# Nanobody substitutions against Yersinia tail assembly chaperone gp38

Target, gp38: MVYYSATLNGFIPAEWRFDGTYNINTWPGDAVLLSDKESDKYWKVTPAGGKVLGSVSGRPAWVDIPPITIDELIYCAVQNKRVRKEVADSEIDWRQDAVDAEEASKKEISELAAWKKYRVALMRIDISKAPDINWPESPNVA

Starting nanobody, numbered sequentially along the chain: QVQLVETGGGLVQPGGSLRLSCTASGFIFEHFEMTWYRQAPGKQRELVAVIFSDDDPPNYTDSVRGRFTISRDNTKNMVYLQMNSLKPEDTAVYYCNVGSPLSWGQGTQVTVSS

The predicted pose of the binder on its target:
Amino acid sequence: MVYYSATLNGFIPAEWRFDGTYNINTWPGDAVLLSDKESDKYWKVTPAGGKVLGSVSGRPAWVDIPPITIDELIYCAVQNKRVRKEVADSEIDWRQDAVDAEEASKKEISELAAWKKYRVALMRIDISKAPDINWPESPNVA
Amino acid sequence: QVQLVETGGGLVQPGGSLRLSCTASGFIFEHFEMTWYRQAPGKQRELVAVIFSDDDPPNYTDSVRGRFTISRDNTKNMVYLQMNSLKPEDTAVYYCNVGSPLSWGQGTQVTVSS
């Protein structure tokens, strides 16, 4: 037997309620005991495509995955740009140090130029066009 | 209040590896199944992996089976996703959650670029 908590959108085996694990302060107040039929339908069952476990009137139900919004797509693009920029900054910084110390190899000078070009292209990306963004290829640093 | 914080994303080359982490609080962690979802550019959000509260084996979406491993550390309230043999199609924001999410937090960005 299993409880369902809509607040956690998750299941708790019934034996854990009274075995000393939970108390009045830690037990989810919205927990409801499921029938065997409900449990067999939802607990440890993989959702059908396009569905996810949700809650209707405090009980488990298969609900549609919410459609992604434009704001969420822009957020994803902003995070992708940030991650790419952080790598570019790091790759540029130490190669620039090598140039400044007059210790850079021909390869390091060439790679510095490639990373700077990449970072310029990256900064010119229009995030508002997400998800239709043509991300520049990062330089090959094998 | 339930809190879940994803970390460990980054930029890697194809064939590379990353390990994502999720710190959980506000519930008795070891009693709940934990999940990873992802949202790739231009695609619907999808389930990646589930790790159960008992000894049942984890479940994975077909596209990551054999490459990704979900695990948990109940002493640290942590969930992990070890991602090996990464491909460009694994580029996504990754989210952890307790059970199936009804809303989405910020996640952690994984970018696989040639």
């Amino acid at each position: 037997m299993v409880y369902y908590s809509a607040t956690l959108n998750g299941f708790i085996p019934a034996e854990w309620r009274f075995d000393g694990t939970y108390n009045i302060n830690t037990w989810p107040g919205d927990a409801v005991l499921l029938s065997d039929k409900e449990s067999d339908k939802y607990w440890k069952v993989t959702p059908a495509g396009g569905k996810v476990l949700g809650s209707v009137s405090g009980r488990p139900a298969w609900v549609d995955i919410p459609p992604i919004t434009i704001d969420e797509l822009i957020y994803c693009a902003v995070q992708n740009k940030r991650v790419r920029k952080e790598v570019a900054d790091s790759e540029i910084d130490w190669r620039q140090d090598a140039v400044d110390a007059e210790e850079a190899s021909k390869k390091e000078i060439s790679e510095l130029a490639a990373w700077k070009k990449y970072r310029v292209a990256l900064m010119r990306i229009d995030i508002s066009k997400a998800p239709d963004i043509n991300w520049p290829e990062s330089p090959n640093v094998a | 209040q339930v809190q879940l914080v994803e970390t460990g994303g980054g930029l890697v080359q194809p064939g590379g590896s990353l390990r994502l982490s999720c710190t959980a609080s506000g519930f008795i962690f070891e009693h709940f199944e934990m999940t990873w979802y992802r949202q790739a550019p231009g695609k619907q959000r999808e389930l990646v992996a589930v790790i159960f509260s008992d000894d049942d084996p984890p479940n994975y979406t077909d596209s990551v089976r054999g490459r990704f491993t979900i695990s948990r550390d109940n002493t640290k309230n942590m969930v992990y996703l070890q991602m090996n043999s990464l491909k460009p199609e694994d580029t996504a924001v990754y989210y952890c959650n307790v059970g199936s999410p009804l809303s989405w937090g910020q996640g952690t960005q994984v970018t696989v670029s040639s």

Every structure and binding outcome described here is computed, not measured.

## Step 1: tryptophan in place of Phe52, lysine in place of Ser53

Q: What do two larger side chains do in the binder's CDR2 loop?

A: Computed binding goes up sharply, and this becomes the parent sequence for subsequent substitutions. The pose shifts, with Trp52 resting on target Lys44 as phenylalanine did. Lys53 keeps serine's contact with target Trp16 and adds a hydrogen bond to the target's Phe11 backbone, plausibly through its longer reach. Either substitution could be responsible.

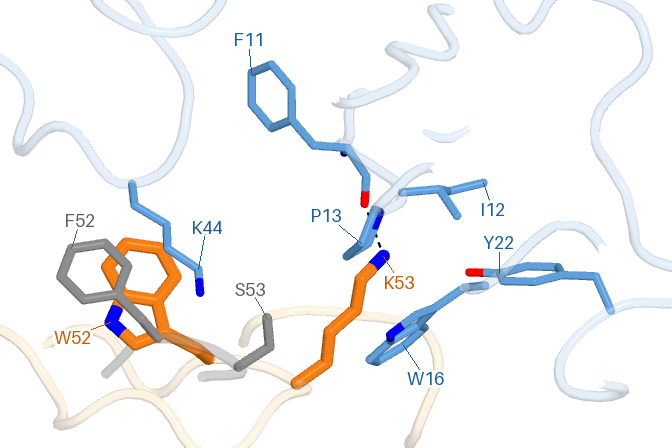
Trp52 and Lys53 (orange) and the old side chains (gray), with target Phe11, Trp16 and Lys44 (blue). Only one of the repeated predictions is pictured each time, with dashes for its possible hydrogen bonds; the text follows the consensus of the predictions, so the two can differ.

## Step 2: glutamate in place of Asp54, phenylalanine in place of Asp56

Q: How does replacing both these CDR2 aspartates turn out?

A: The pair is predicted to be neutral, so the parent sequence stays. Both salt bridges to target Lys44 disappear. Glu54 instead hydrogen-bonds to target Trp43, while Phe56 lies against that tryptophan and lysine, which may compensate.

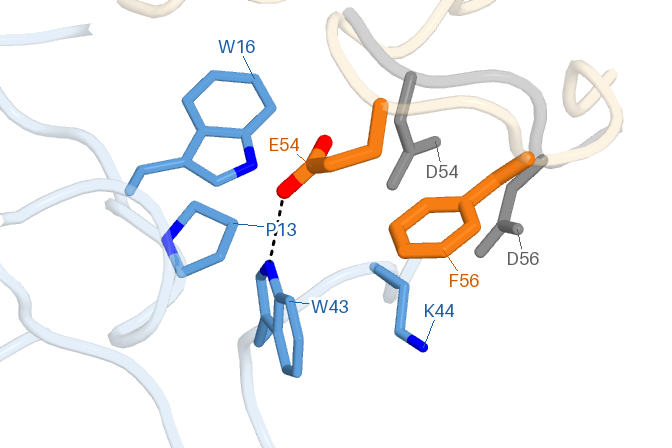
Glu54 and Phe56 with target Pro13, Trp16, Trp43 and Lys44.

## Step 3: valine in place of Ser100, methionine in place of Leu102

Q: Do these hydrophobic side chains suit CDR3?

A: Computed binding goes down, and neither is kept. Val100 sits against target Asn9, which serine only grazed, but Met102 loses leucine's contact with target Pro66. That loss may outweigh the gain.

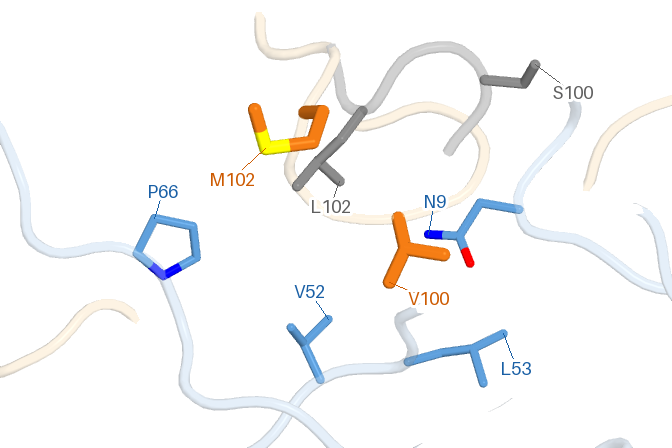
Val100 and Met102 with target Asn9 and Pro66.

## Step 4: valine in place of Asp54, phenylalanine in place of Leu102

Q: What follows from one hydrophobic substitution each in CDR2 and CDR3?

A: They are predicted to be beneficial, and both enter the parent sequence. Position 54 trades its contact with target Trp16 and salt bridge to target Lys44 for packing against target Trp43, whose ring offers a natural surface for valine. Phe102 retains leucine's contact with target Pro66.

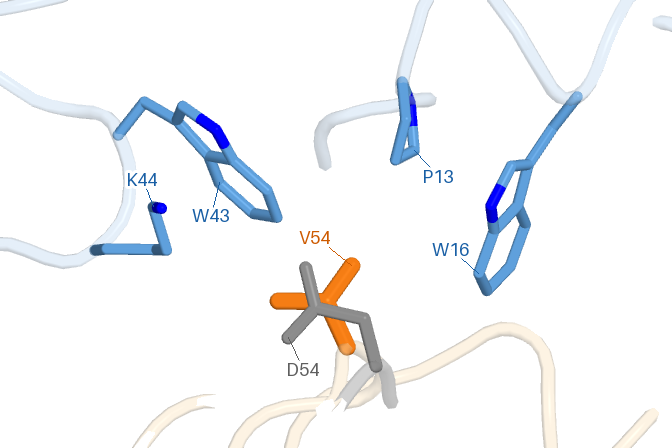
Val54 with target Trp16, Trp43 and Lys44.

## Step 5: isoleucine in place of Phe32, phenylalanine in place of Val54

Q: What if CDR1 loses a ring and CDR2 gains one?

A: The predicted effect is strongly deleterious, and the parent sequence stands. Phe32 lay against target Leu8, and Val54 against target Trp43. The variant cannot be placed reliably, so lost packing at 32 and crowding at 54 are only guesses.

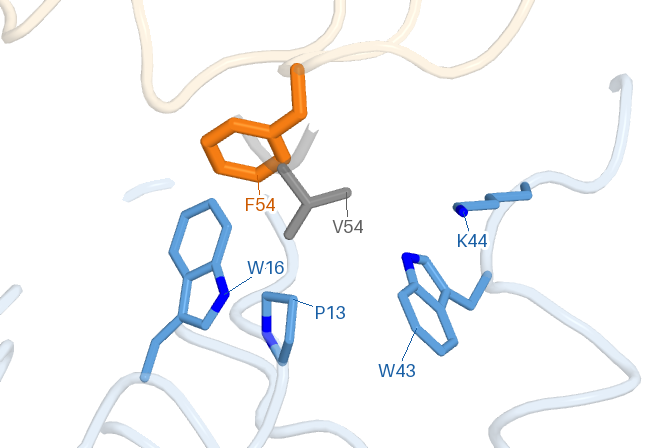
Phe54 with target Trp16, Trp43 and Lys44.

## Step 6: tyrosine in place of Trp52, serine in place of Lys53

Q: How do smaller residues fare at these CDR2 positions?

A: Computed binding goes down steeply, and both are discarded. Tyr52 still meets target Lys44 and Ser53 still meets target Trp16, but the hydrogen bond to the target's Phe11 backbone vanishes, presumably beyond serine's reach. The binder's Glu33 and Val54 also leave target Trp43.

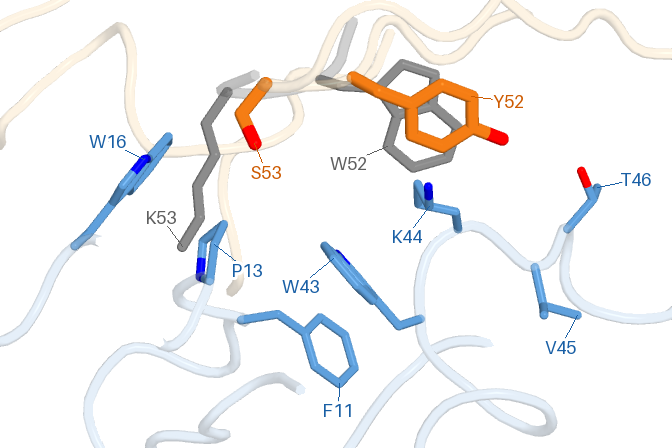
Tyr52 and Ser53 with target Phe11, Trp16, Trp43 and Lys44.

## Step 7: phenylalanine in place of His31, asparagine in place of Gly99

Q: What comes of these substitutions in CDR1 and CDR3?

A: Together they are predicted to be strongly deleterious and are dropped. His31 lay against target Thr21 and Tyr22, hydrogen-bonding to the threonine's backbone, which a phenyl ring cannot do. Gly99's backbone bonded to target Asn9. With no dependable pose, the cause remains uncertain.

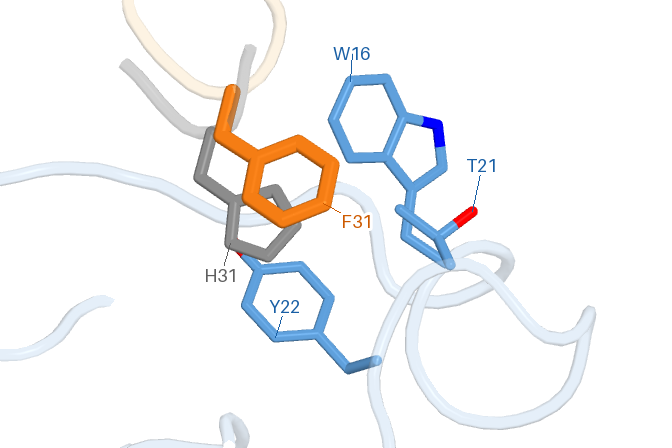
Phe31 with target Trp16, Thr21 and Tyr22.

## Step 8: serine in place of Ile28, tyrosine in place of Phe102

Q: What do hydroxyl-bearing residues do here in CDR1 and CDR3?

A: Computed binding goes down a long way, leaving the parent sequence unchanged. Ile28 touched target Thr26 and Phe102 touched target Pro66, but the pose shifts and neither replacement holds a stable contact. One or both sites may prefer a nonpolar partner.

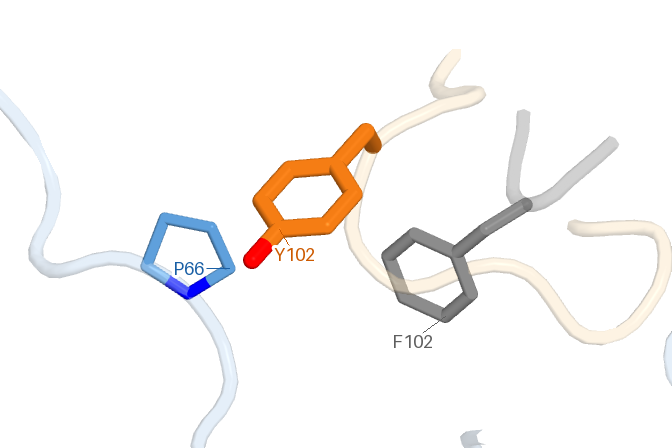
Tyr102 with target Pro66.

## Step 9: aspartate in place of Val54

Q: What happens when this CDR2 position alone reverts?

A: The reversion is predicted to be deleterious, so valine stays. Asp54 regains target Trp16 and the salt bridge to target Lys44, but both it and the binder's Glu33 lose target Trp43. Packing there seems worth more than the charge pair, perhaps because water competes for charged groups.

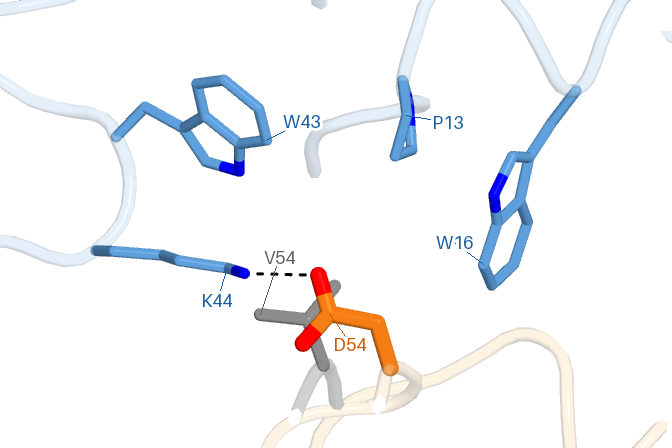
Asp54 with target Trp16, Trp43 and Lys44.

## Step 10: phenylalanine in place of Glu30, alanine in place of Ser100

Q: How does the design respond to less polar residues in CDR1 and CDR3?

A: Computed binding goes down, and neither carries forward. Both old residues only brushed the target, whereas Phe30 meets target Thr21 and Ala100 meets target Leu8 and Asn9. The binder's His31 stops packing against that threonine, but the contacts do not clearly explain the decline.

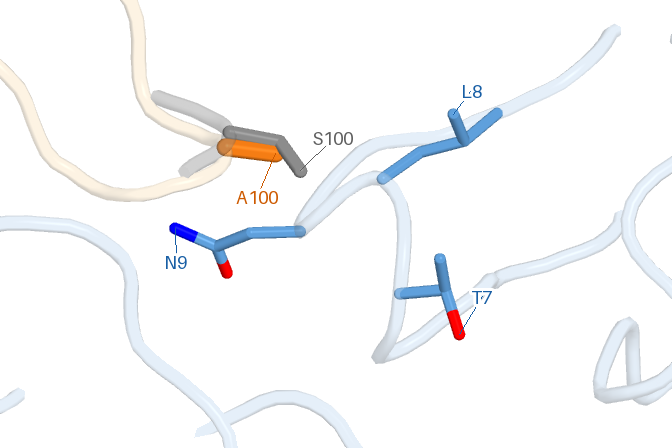
Ala100 with target Leu8 and Asn9.

## Step 11: arginine in place of Pro101

Q: What does a flexible, positive side chain do in CDR3?

A: It is predicted to be neutral and is not adopted. Proline had no lasting target contact, and arginine only skims target Leu8. The binder's Ser100 gains target Leu53 while its Gly99 loses a hydrogen bond to target Asn9, an apparently even exchange.

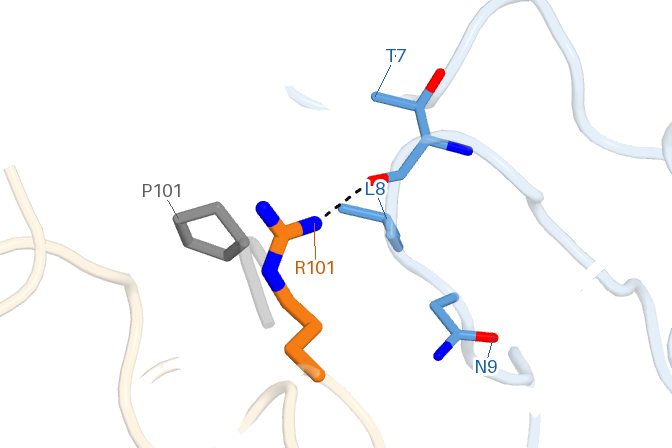
Arg101 with target Leu8 and Asn9.

## Step 12: leucine in place of Asn59, threonine in place of Ser100, leucine in place of Phe102

Q: How does this combination across CDR2 and CDR3 fare?

A: Computed binding goes down sharply, and the parent sequence remains. Leu59 touches target Thr46 but cannot make asparagine's hydrogen bond to it. Thr100 gains a bond to the target's Leu8 backbone, and position 102 moves from target Pro66 to Val52. The binder's Arg45 also loses its salt bridge to target Glu72, so no single cause stands out.

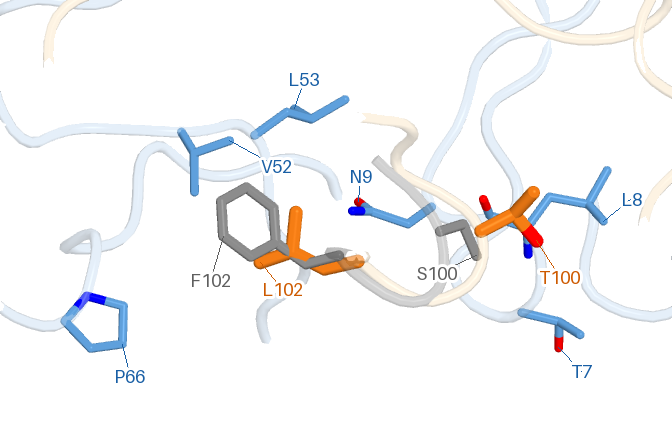
Thr100 and Leu102 with target Leu8, Val52 and Pro66.

## Step 13: tryptophan in place of Glu30, tyrosine in place of Phe32, serine in place of Lys53

Q: What results from larger CDR1 residues alongside a smaller one in CDR2?

A: The trio is predicted to be deleterious and is set aside. Trp30 gains packing on target Trp16 and Thr21, and Tyr32 adds target Gly10 to its Leu8 contact. As in step 6, however, Ser53 lacks the bond to target Phe11 and the binder's Val54 leaves target Trp43, suggesting that lysine helps position CDR2.

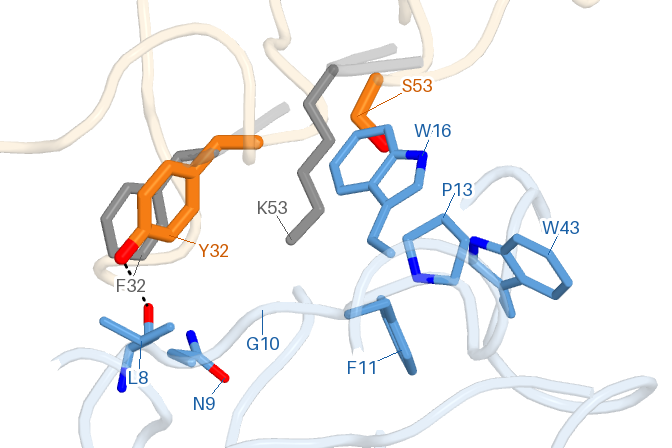
Tyr32 and Ser53 with target Leu8, Gly10, Phe11 and Trp16.

## Step 14: phenylalanine in place of Ser100

Q: Does an aromatic ring suit this CDR3 position?

A: Computed binding goes up, and Phe100 joins the parent sequence. Serine hardly reached target Asn9, whereas the ring lies against target Thr7 and Leu8. It probably covers more nonpolar surface than valine, alanine or threonine, although those were tested only alongside other substitutions.

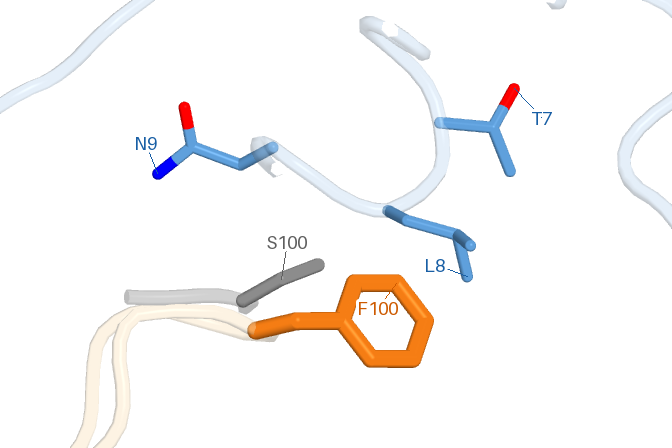
Phe100 with target Thr7, Leu8 and Asn9.

## Step 15: tyrosine in place of Trp52, glycine in place of Phe102

Q: What is the effect of shrinking these CDR2 and CDR3 residues?

A: The predicted effect is strongly deleterious, so neither is retained. Trp52 covered target Lys44 and Val45, while Phe102 covered target Val52 and Pro66. Reduced packing is a plausible cause, but the variant has no trustworthy pose to confirm it.

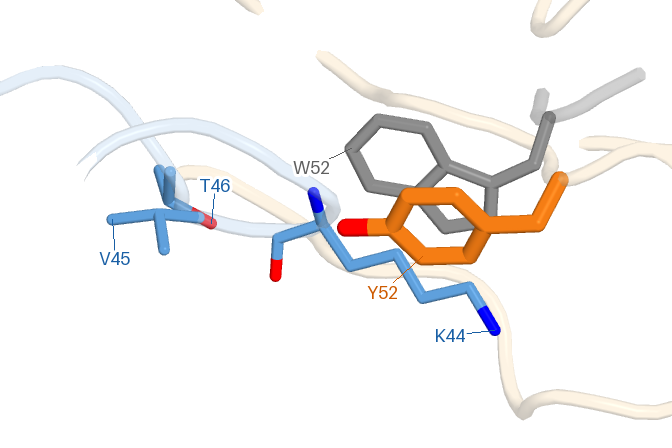
Tyr52 with target Lys44, Val45 and Thr46.

## Step 16: tyrosine in place of His31, glycine in place of Phe100

Q: What if a CDR1 ring grows and a CDR3 ring is removed?

A: Computed binding goes down steeply, and the parent sequence is kept. Glycine has no side chain to cover target Thr7 and Leu8, and tyrosine may fit poorly where histidine met target Thr21 and Tyr22. The pose is too uncertain to separate these explanations.

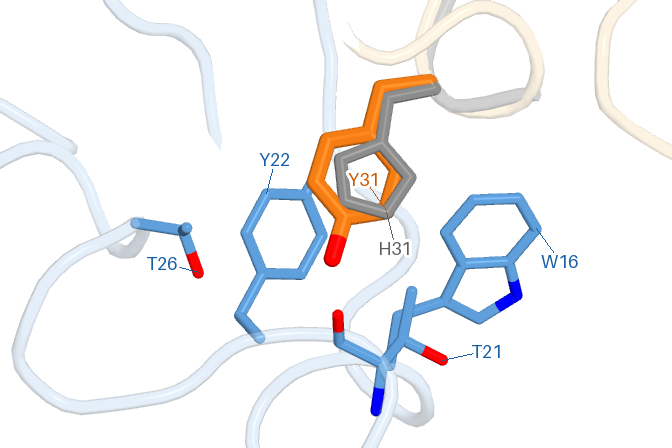
Tyr31, laid onto the parent sequence's pose, with target Thr21 and Tyr22.

## Step 17: asparagine in place of Asp56, arginine in place of Pro101, leucine in place of Phe102

Q: What do these CDR2 and CDR3 substitutions do together?

A: They are predicted to be beneficial, and all three are kept. Asn56 stays against target Lys44 without the salt bridge. In a shifted pose, Arg101 hydrogen-bonds to the target's Leu8 backbone, where proline made no stable contact, and Leu102 keeps target Val52 while exchanging Pro66 for Ile65. Arg101 alone was neutral and Leu102 accompanied a decline in step 12, so context probably matters.

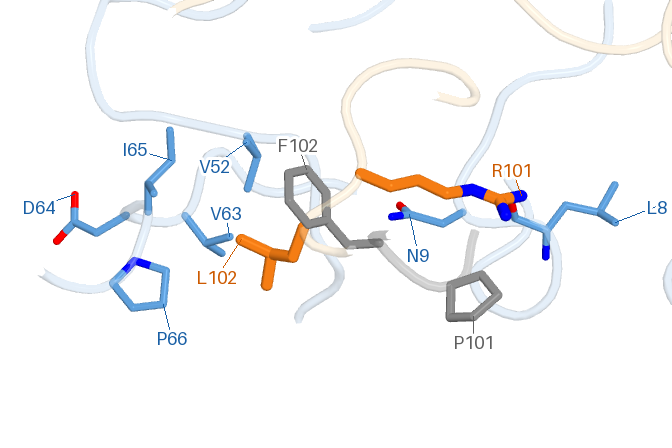
Arg101 and Leu102 with target Leu8, Val52, Ile65 and Pro66.

## The final design and what gp38 favors

The best design comes from step 17, with computed binding far above the start and a confidently predicted interface.

Final sequence: QVQLVETGGGLVQPGGSLRLSCTASGFIFEHFEMTWYRQAPGKQRELVAVIWKVDNPPNYTDSVRGRFTISRDNTKNMVYLQMNSLKPEDTAVYYCNVGFRLSWGQGTQVTVSS

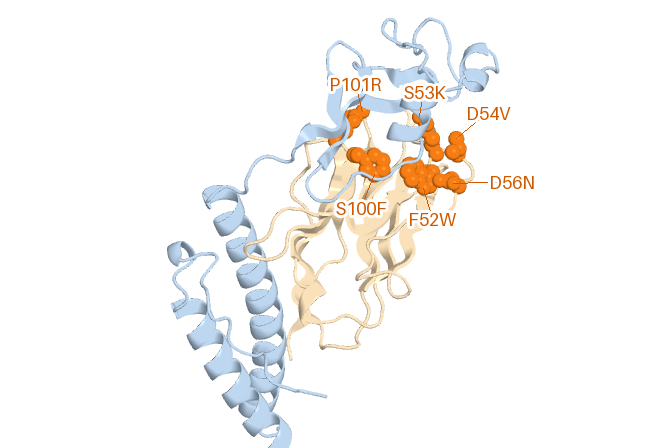
The whole final complex, with the target pale blue, the binder pale orange and side chains that differ from the start as orange spheres.

In the binder's CDR2, the predictions favor tryptophan at 52 against target Lys44 to Thr46, lysine at 53 reaching the target's Phe11 backbone, and a compact hydrophobic valine at 54 against target Trp43. Salt bridges to target Lys44 appear dispensable.

In CDR3, they favor phenylalanine at 100, which in the final pose lies on target Thr46 and Pro47, and leucine or phenylalanine at 102 near target Val52. Arginine at 101 can bond to the target's Leu8 backbone. Only Val54 and Phe100 have benefits isolated by single substitutions.

In CDR1, the predictions favor keeping nonpolar Ile28 and Phe32 against target Thr26 and Leu8, and hydrogen-bonding His31 at target Thr21 and Tyr22. The binder's unchanged framework, including Val93, Gln109 and Thr111, lies along the target helix from Tyr75 to Val87.

The predictions disfavor aspartate at binder position 54. Less certainly, because they came with other substitutions, they also disfavor tyrosine at 52, serine at 53, larger rings at 31, glycine at 100, and methionine, tyrosine or glycine at 102.